Substitutions in a nanobody against a bacterial phasin domain-containing protein

The target, from a bacterial phasin domain-containing protein: MPTHAELATSLLVDAAEFFRTLAEQNEPLREQMTENANVFEQMAELLLKNPTGDLDGAKLADLAGKLLKDSATFFNTLAEQNEPIRKMMMENASVYIKIADLLMKNPLGEINAS

The starting nanobody: QVQLQESGGGLVQPGGSLRLSCAASGFIAEFYRMSWVRQAPGEGREWVSSISPFRLNTFYAKSVKGRFTIARDNVKNTLYLLMDSLKSDDTAVYYCAKREVTMGGMYYSWGQGTQVTVSS

Computed backbone of the complex, before any changes:
């Protein structure tokens, strides 16, 4: 079973790719989405290397959890604005929040399959 | 052990359709990014499509976007690639891949591949 940090890393990288896709498709969003993607990729690398580590006095797990929750807020915004993807984006947001909470509590814990 | 077993390849005419399957064992595929990668004779491997953990976020190479669909059946623990409007350029061995995520880094575990041949 993957650890919470491994799942969170995976979600950060996948969110970064989602942001890059939006950047390619939407010129007005390009700069912001590209920067978001870079930040998410950097956090993913830091978290995977040292899940219990710190950056500038803050736990990496807390910083990464914040980025996951920010992504969830973004997905819920897309859901509000786009009925055809509403259910999918709300489900995305729910998963990101759940994994963020697990990560912030115990980055080395494993996903509970039972 | 992680095992990935591709099937569904074959010979098809241009414009035809195929569905590839990748049966996963030794892990729960829903928890991992899963991908299709192809290799034409004499060429390097080319990424085709990926699906995110838990989610329906899907990603496609420009060369297949609009023609191919990646899907996952969590009950059967199986990944699919639905290929429509096939072209001769799609001829390749298609591999299923699992992204491994460990403290040592990220890398892919691969299946054995299934041959797709598009020929008139």
């Amino acid at each position: 079973m993957p650890t919470h940090a491994e799942l969170a890393t995976s979600l950060l990288v996948d969110a970064a790719e989602f942001f890059r896709t939006l950047a390619e498709q939407n010129e007005p969003l390009r700069e912001q989405m590209t920067e978001n993607a870079n930040v998410f990729e950097q956090m993913a690398e830091l978290l995977l290397k040292n899940p219990t580590g710190d950056l500038d006095g803050a736990k990496l797990a807390d910083l990464a959890g914040k980025l996951l929750k920010d992504s969830a807020t973004f997905f819920n915004t897309l859901a509000e604005q786009n009925e055809p993807i509403r259910k999918m984006m709300m489900e995305n947001a729910s998963v990101y929040i759940k994994i963020a909470d697990l990560l912030m509590k115990n980055p080395l814990g494993e996903i509970n399959a039972s | 052990q992680v095992q990935l077993q591709e099937s569904g390849g074959g010979l098809v005419q241009p414009g035809g359709s195929l569905r590839l399957s990748c049966a996963a064992s030794g892990f729960i595929a829903e928890f991992y990014r899963m991908s299709w990668v192809r290799q034409a004779p004499g060429e390097g491997r080319e990424w085709v499509s990926s699906i995110s953990p838990f989610r329906l976020n899907t990603f496609y190479a420009k060369s297949v976007k609009g023609r191919f669909t990646i899907a996952r059946d969590n009950v059967k623990n199986t990944l699919y690639l639905l290929m429509d409007s096939l072209k001769s350029d799609d001829t390749a061995v298609y591999y299923c891949a699992k992204r491994e995520v460990t403290m040592g880094g990220m890398y892919y575990s691969w299946g054995q591949g299934t041959q797709v041949t598009v020929s008139s």

The site is mostly helical, taking in the target's N-terminal stretch, with acidic D14 and E17, and patches around L48 and N92. The nanobody's CDR1 reaches the N-terminus and the acidic pair, CDR2 extends over N92, and CDR3 runs toward L48. Numbering is sequential along each chain and follows no antibody scheme. All structures and binding outcomes here are computed, not measured.

Each design is compared with its parent sequence, the best so far. The first is E30R+R33K, in CDR1. E30 has no steady partner, while R33 forms salt bridges with target D14 and E17. On this prediction, the pair would weaken binding. The variant cannot be placed reliably, and neither substitution can be singled out.

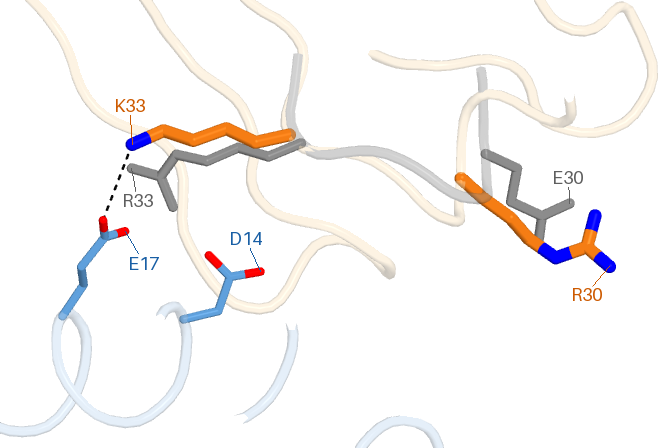
E30R+R33K near target D14 and E17, with old side chains gray, new ones orange and target residues blue. In every panel, a dashed line is a polar contact in that particular model; the text counts only contacts that most of the models share.

In R55Y+V101R, the original arginine lies against target N92 and the valine against target E6, T9 and L48. The change is predicted to hurt binding. No dependable pose emerges to show which side chain is responsible.

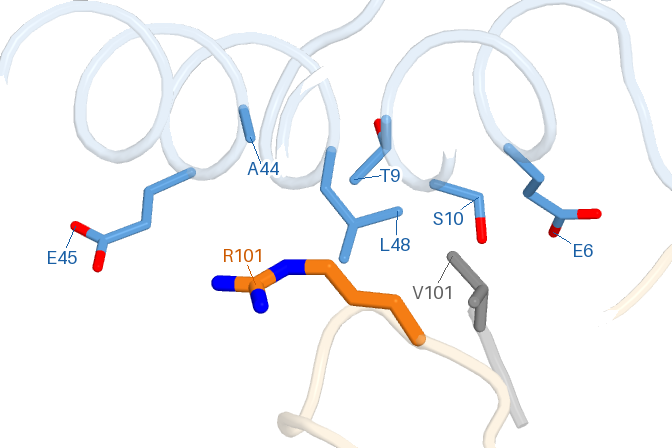
V101R overlaid on the parent's pose, near target E6, T9 and L48.

V101Y alone replaces that same valine, beside target E6, T9 and L48. For predicted binding it is detrimental, and the starting sequence remains the parent. The pose is uncertain, but a tyrosine ring may be too large for this spot.

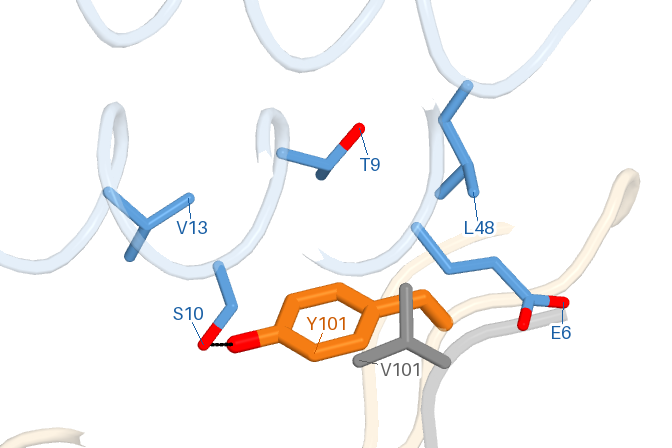
V101Y among target E6, T9, S10, V13 and L48.

R55D+M103S changes the CDR2 arginine on target N92 and the CDR3 methionine on target P51. Predicted affinity improves, and this becomes the parent sequence. D55 has no steady contact, S103 meets target K49, and the nanobody shifts. Its F31 gains target L7 and a backbone hydrogen bond to S10, while its R33 now touches E17 without a salt bridge. Binder S52 and F54 lose their packing on target D14 and L7, respectively. The benefit may come from this reseating, and cannot be assigned to either substitution.

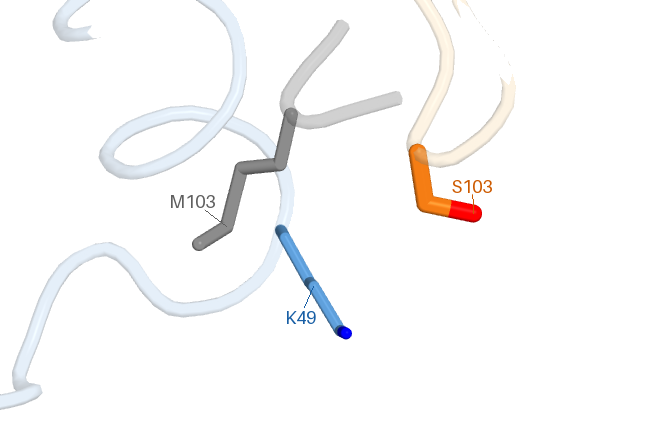
M103S beside target K49, with the old binder overlaid on the new pose.

L56Y+V101W replaces a leucine resting on target E91, N92 and V95 and the valine now against target T9, E45 and L48. Versus the parent sequence, the variant is predicted to be a far weaker binder. It has no reliable pose, perhaps because one or both rings crowd the interface.

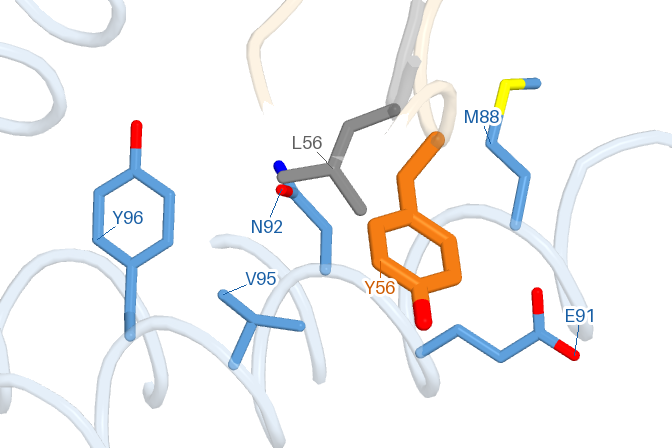
L56Y near target M88, E91, N92, V95 and Y96.

R33K+S52T alters two residues facing the target's acidic pair. R33 forms a salt bridge with D14 and touches E17, and S52 hydrogen-bonds to D14. With these substitutions, the nanobody is expected to grip more tightly, and both are carried forward. K33 pairs with target E17, T52 sits against D14, and binder R99 regains its salt bridge to D14. Binder F54 and V101 recover target L7 and E6, respectively, while F31 lets go of target L7 and S10, and P53 of S10. Giving each acid its own positive partner plausibly helps. R33K also appears in the weaker first design, so its context seems to matter.

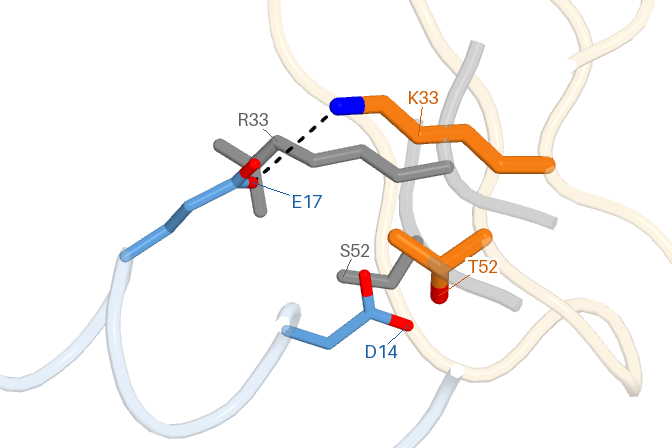
R33K+S52T facing target D14 and E17.

V101Y+M106V changes the valine on target E6, T9 and L48 and the methionine on target V13. On this prediction, binding would be far weaker. No trustworthy pose results. Tyrosine at 101 has already proved unfavorable, and shortening residue 106 may cost hydrophobic contact as well.

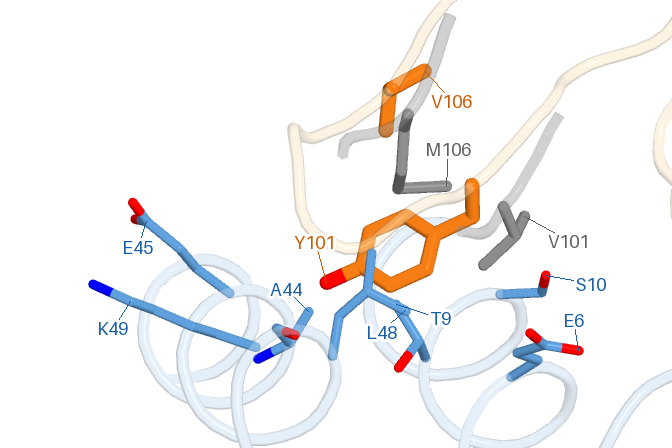
V101Y+M106V overlaid on the parent's pose, near target E6, T9, L48 and K49.

S103P replaces a serine that only grazes target L48 and K49. In the calculation it helps binding, and it joins the parent sequence. The proline just brushes target E6, L48 and K49, so contacts do not explain the gain. Its ring restricts the backbone and may steady CDR3 in a suitable shape.

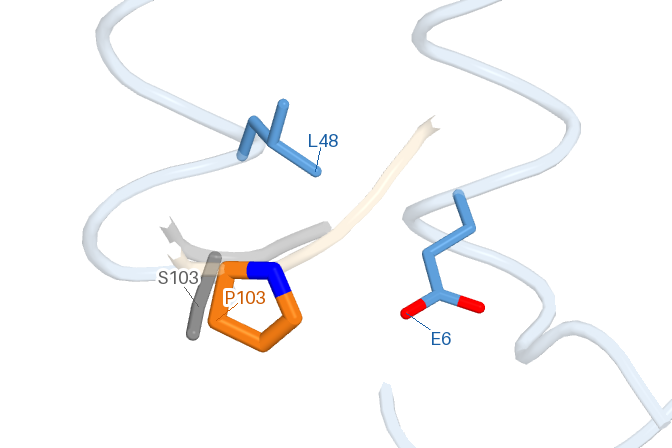
S103P near target E6 and L48.

F54L+V101Y replaces the phenylalanine lying on target L7, V95 and I99, along with the valine on target E6, T9 and L48. For modelled binding, the pair is strongly detrimental. L54 keeps only L7. Y101 lies against target T9, S10, V13 and L48 and hydrogen-bonds to S10, and binder F31 and P53 also gain contacts. Binder M106, however, loses V13, suggesting that the tyrosine displaces a useful neighbor and the new hydrogen bonds do not compensate.

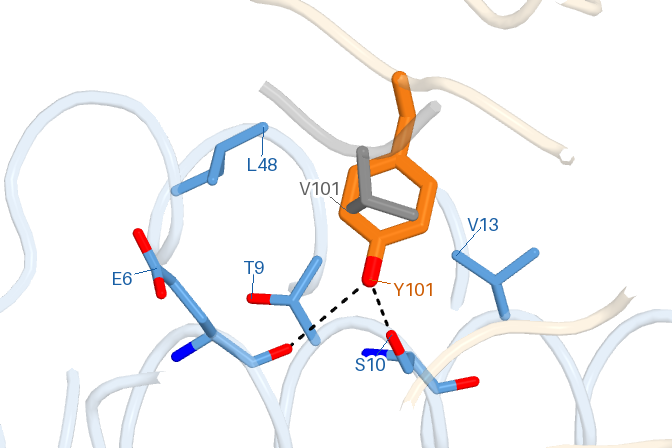
V101Y near target T9, S10, V13 and L48, with the old binder overlaid on the new pose.

L56R puts a charge in place of the leucine against target E91, N92 and V95. Predicted affinity falls sharply, and the binding mode is unresolved. Despite the nearby glutamate, this surface seems to prefer a compact nonpolar side chain.

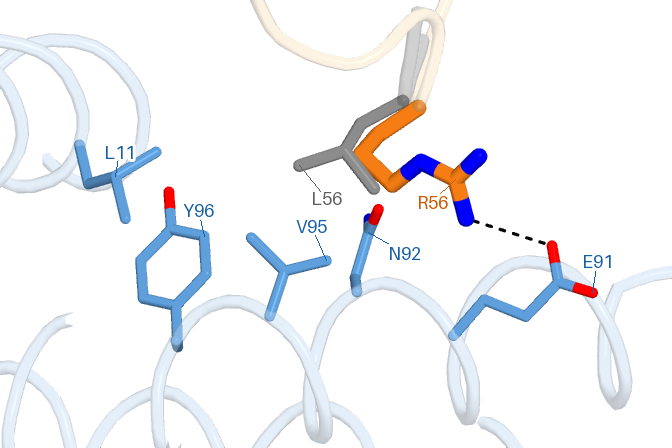
L56R near target L11, E91, N92, V95 and Y96.

K33L+G105V changes the lysine paired with target E17 and a glycine that skims target L48. Against the parent sequence, this is computed to be much the weaker binder. There is no convincing pose. Leucine cannot form the salt bridge and valine may strain CDR3, but the effects are not separated.

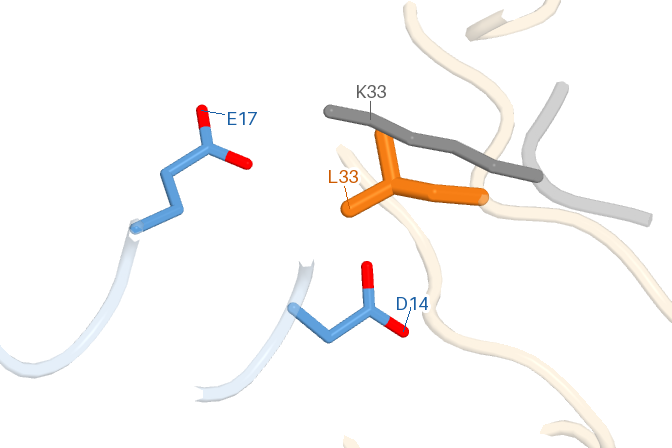
K33L facing target D14 and E17.

I28F replaces the CDR1 isoleucine resting on target M1. Once it is made, the nanobody is expected to hold the target far more loosely. F28 still touches M1, and binder L56 loses target E91, a small change that does not readily explain so large a drop.

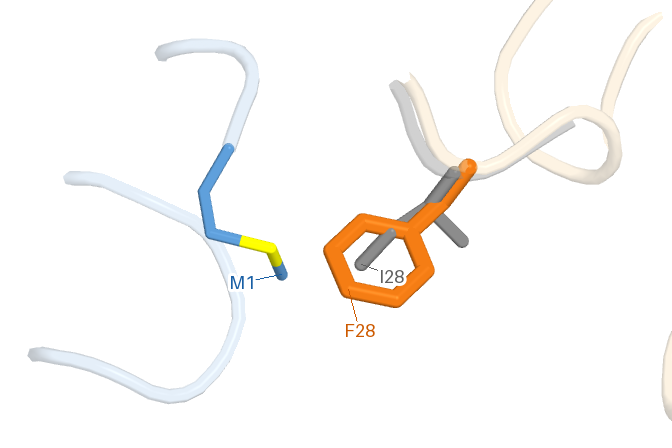
I28F beside target M1.

In F31Y+P103Y, the original phenylalanine sits against target M1, P2 and I111, and the proline lightly touches target E6, L48 and K49. The prediction is for much weaker binding. Y31 trades M1 for target L7, and Y103 leans on K49. The hydroxyl may suit the nonpolar patch poorly, or CDR3 may miss the proline's rigidity.

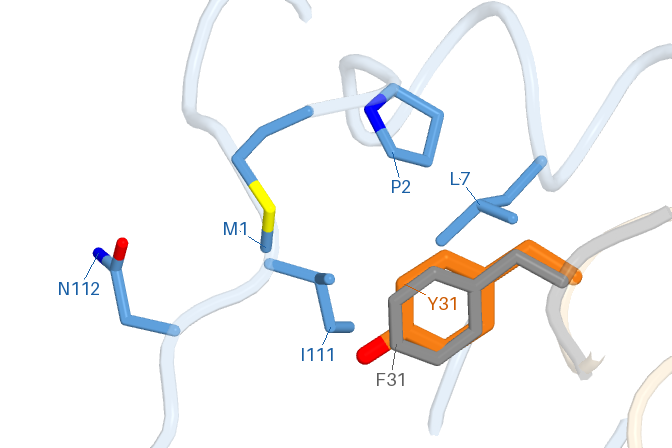
F31Y among target M1, P2, L7 and I111.

F31N+G105M replaces that same phenylalanine and the glycine at the edge of target L48. When modelled, the pair hurts binding badly. N31 retains only target P2, and M105 hardly engages L48. Binder V101 loses L48 while G104 and M106 pick it up, and binder L56 gains a backbone hydrogen bond to target N92. Lost aromatic packing and a rearranged CDR3 could both contribute.

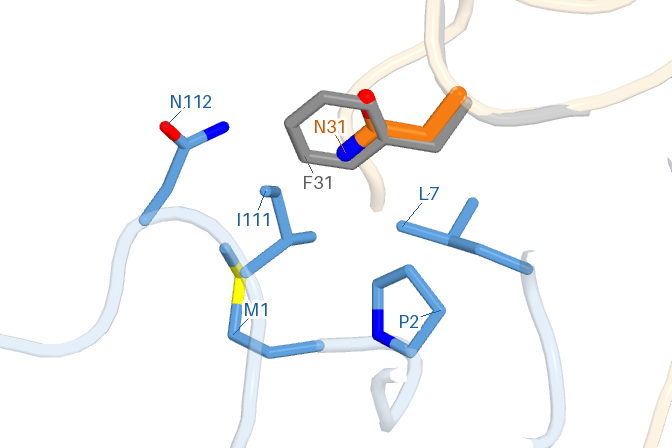
F31N among target M1, P2, L7 and I111.

F54L now comes alone, replacing the ring on target L7, V95 and I99. As far as predicted binding goes, it is about neutral, and the parent sequence keeps F54. Leucine makes only glancing contact with L7 and V95, so the full ring appears dispensable. This points to V101Y as the main liability in F54L+V101Y.

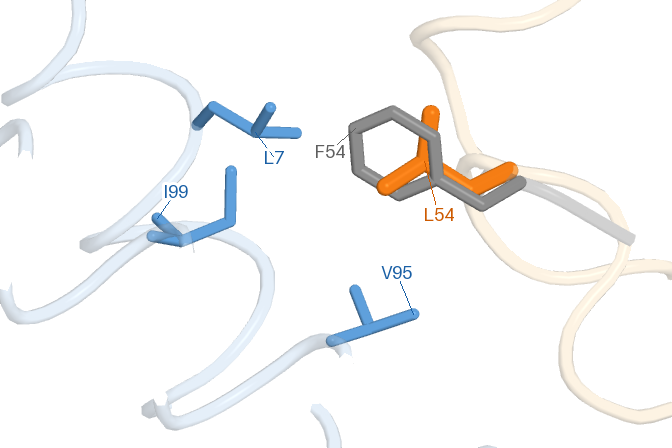
F54L near target L7, V95 and I99.

G105I adds a side chain to the glycine that just reaches target L48. Computed affinity worsens greatly, with no well-defined pose. The loop probably needs glycine's small size or backbone freedom, which would fit the results with valine and methionine too.

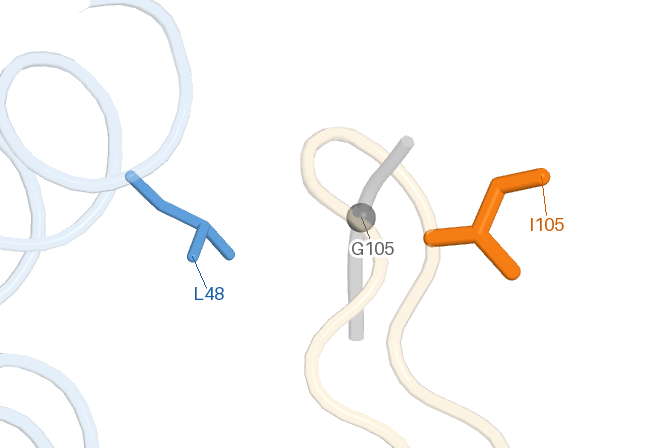
G105I overlaid on the parent's pose, beside target L48.

V101L adds one carbon to the side chain nestled against target E6, T9 and L48. Versus the parent sequence, the variant is predicted to be the weaker binder. L101 touches target T9 and S10, giving up E6 and L48, and binder M106 again loses target V13. Even a modest change in size and branching seems to disturb the fit.

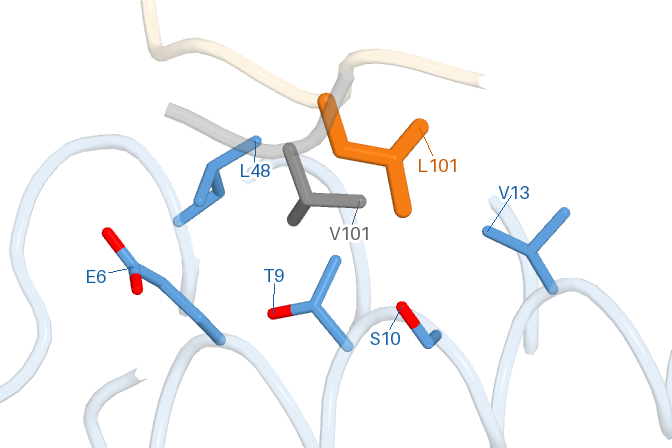
V101L among target E6, T9, S10, V13 and L48.

The best design overall carries R33K+S52T+R55D+M103P relative to the start. It is predicted to bind far better than the starting nanobody, and its interface is modelled with confidence.

Its sequence: QVQLQESGGGLVQPGGSLRLSCAASGFIAEFYKMSWVRQAPGEGREWVSSITPFDLNTFYAKSVKGRFTIARDNVKNTLYLLMDSLKSDDTAVYYCAKREVTPGGMYYSWGQGTQVTVSS

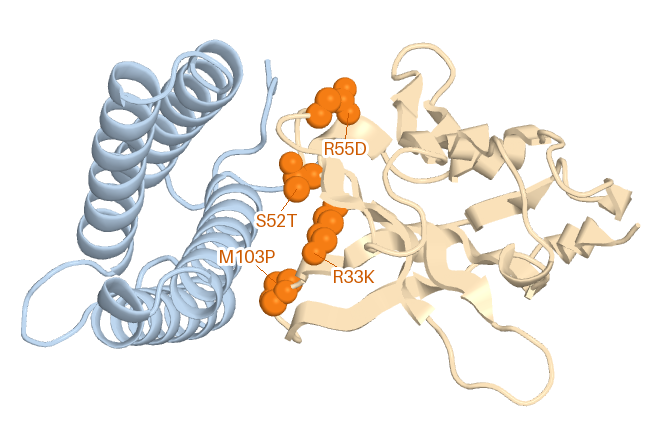
The final complex, with the target pale blue, the binder pale orange and side chains that differ from the start as orange spheres.

The predictions favor a binder that meets the target's acidic pair with positive charges, K33 on E17 and R99 on D14, with T52 alongside and N57 hydrogen-bonding to target N92. Around these they favor closely fitted nonpolar side chains: binder I28 and F31 at the target's N-terminus, L56 against target E91, N92 and V95, V101 against target E6, T9 and L48, and M106 on target V13. Binder position 54 accepts phenylalanine or leucine. Proline at 103 and glycine at 105 are preferred despite little contact, probably for loop shape, while D55 is never assessed on its own.

The predictions disfavor larger residues at binder positions 101 and 105, arginine at 56 and phenylalanine at 28. Replacing F31 or removing the charge at 33 also looks risky, though that evidence comes only from paired substitutions.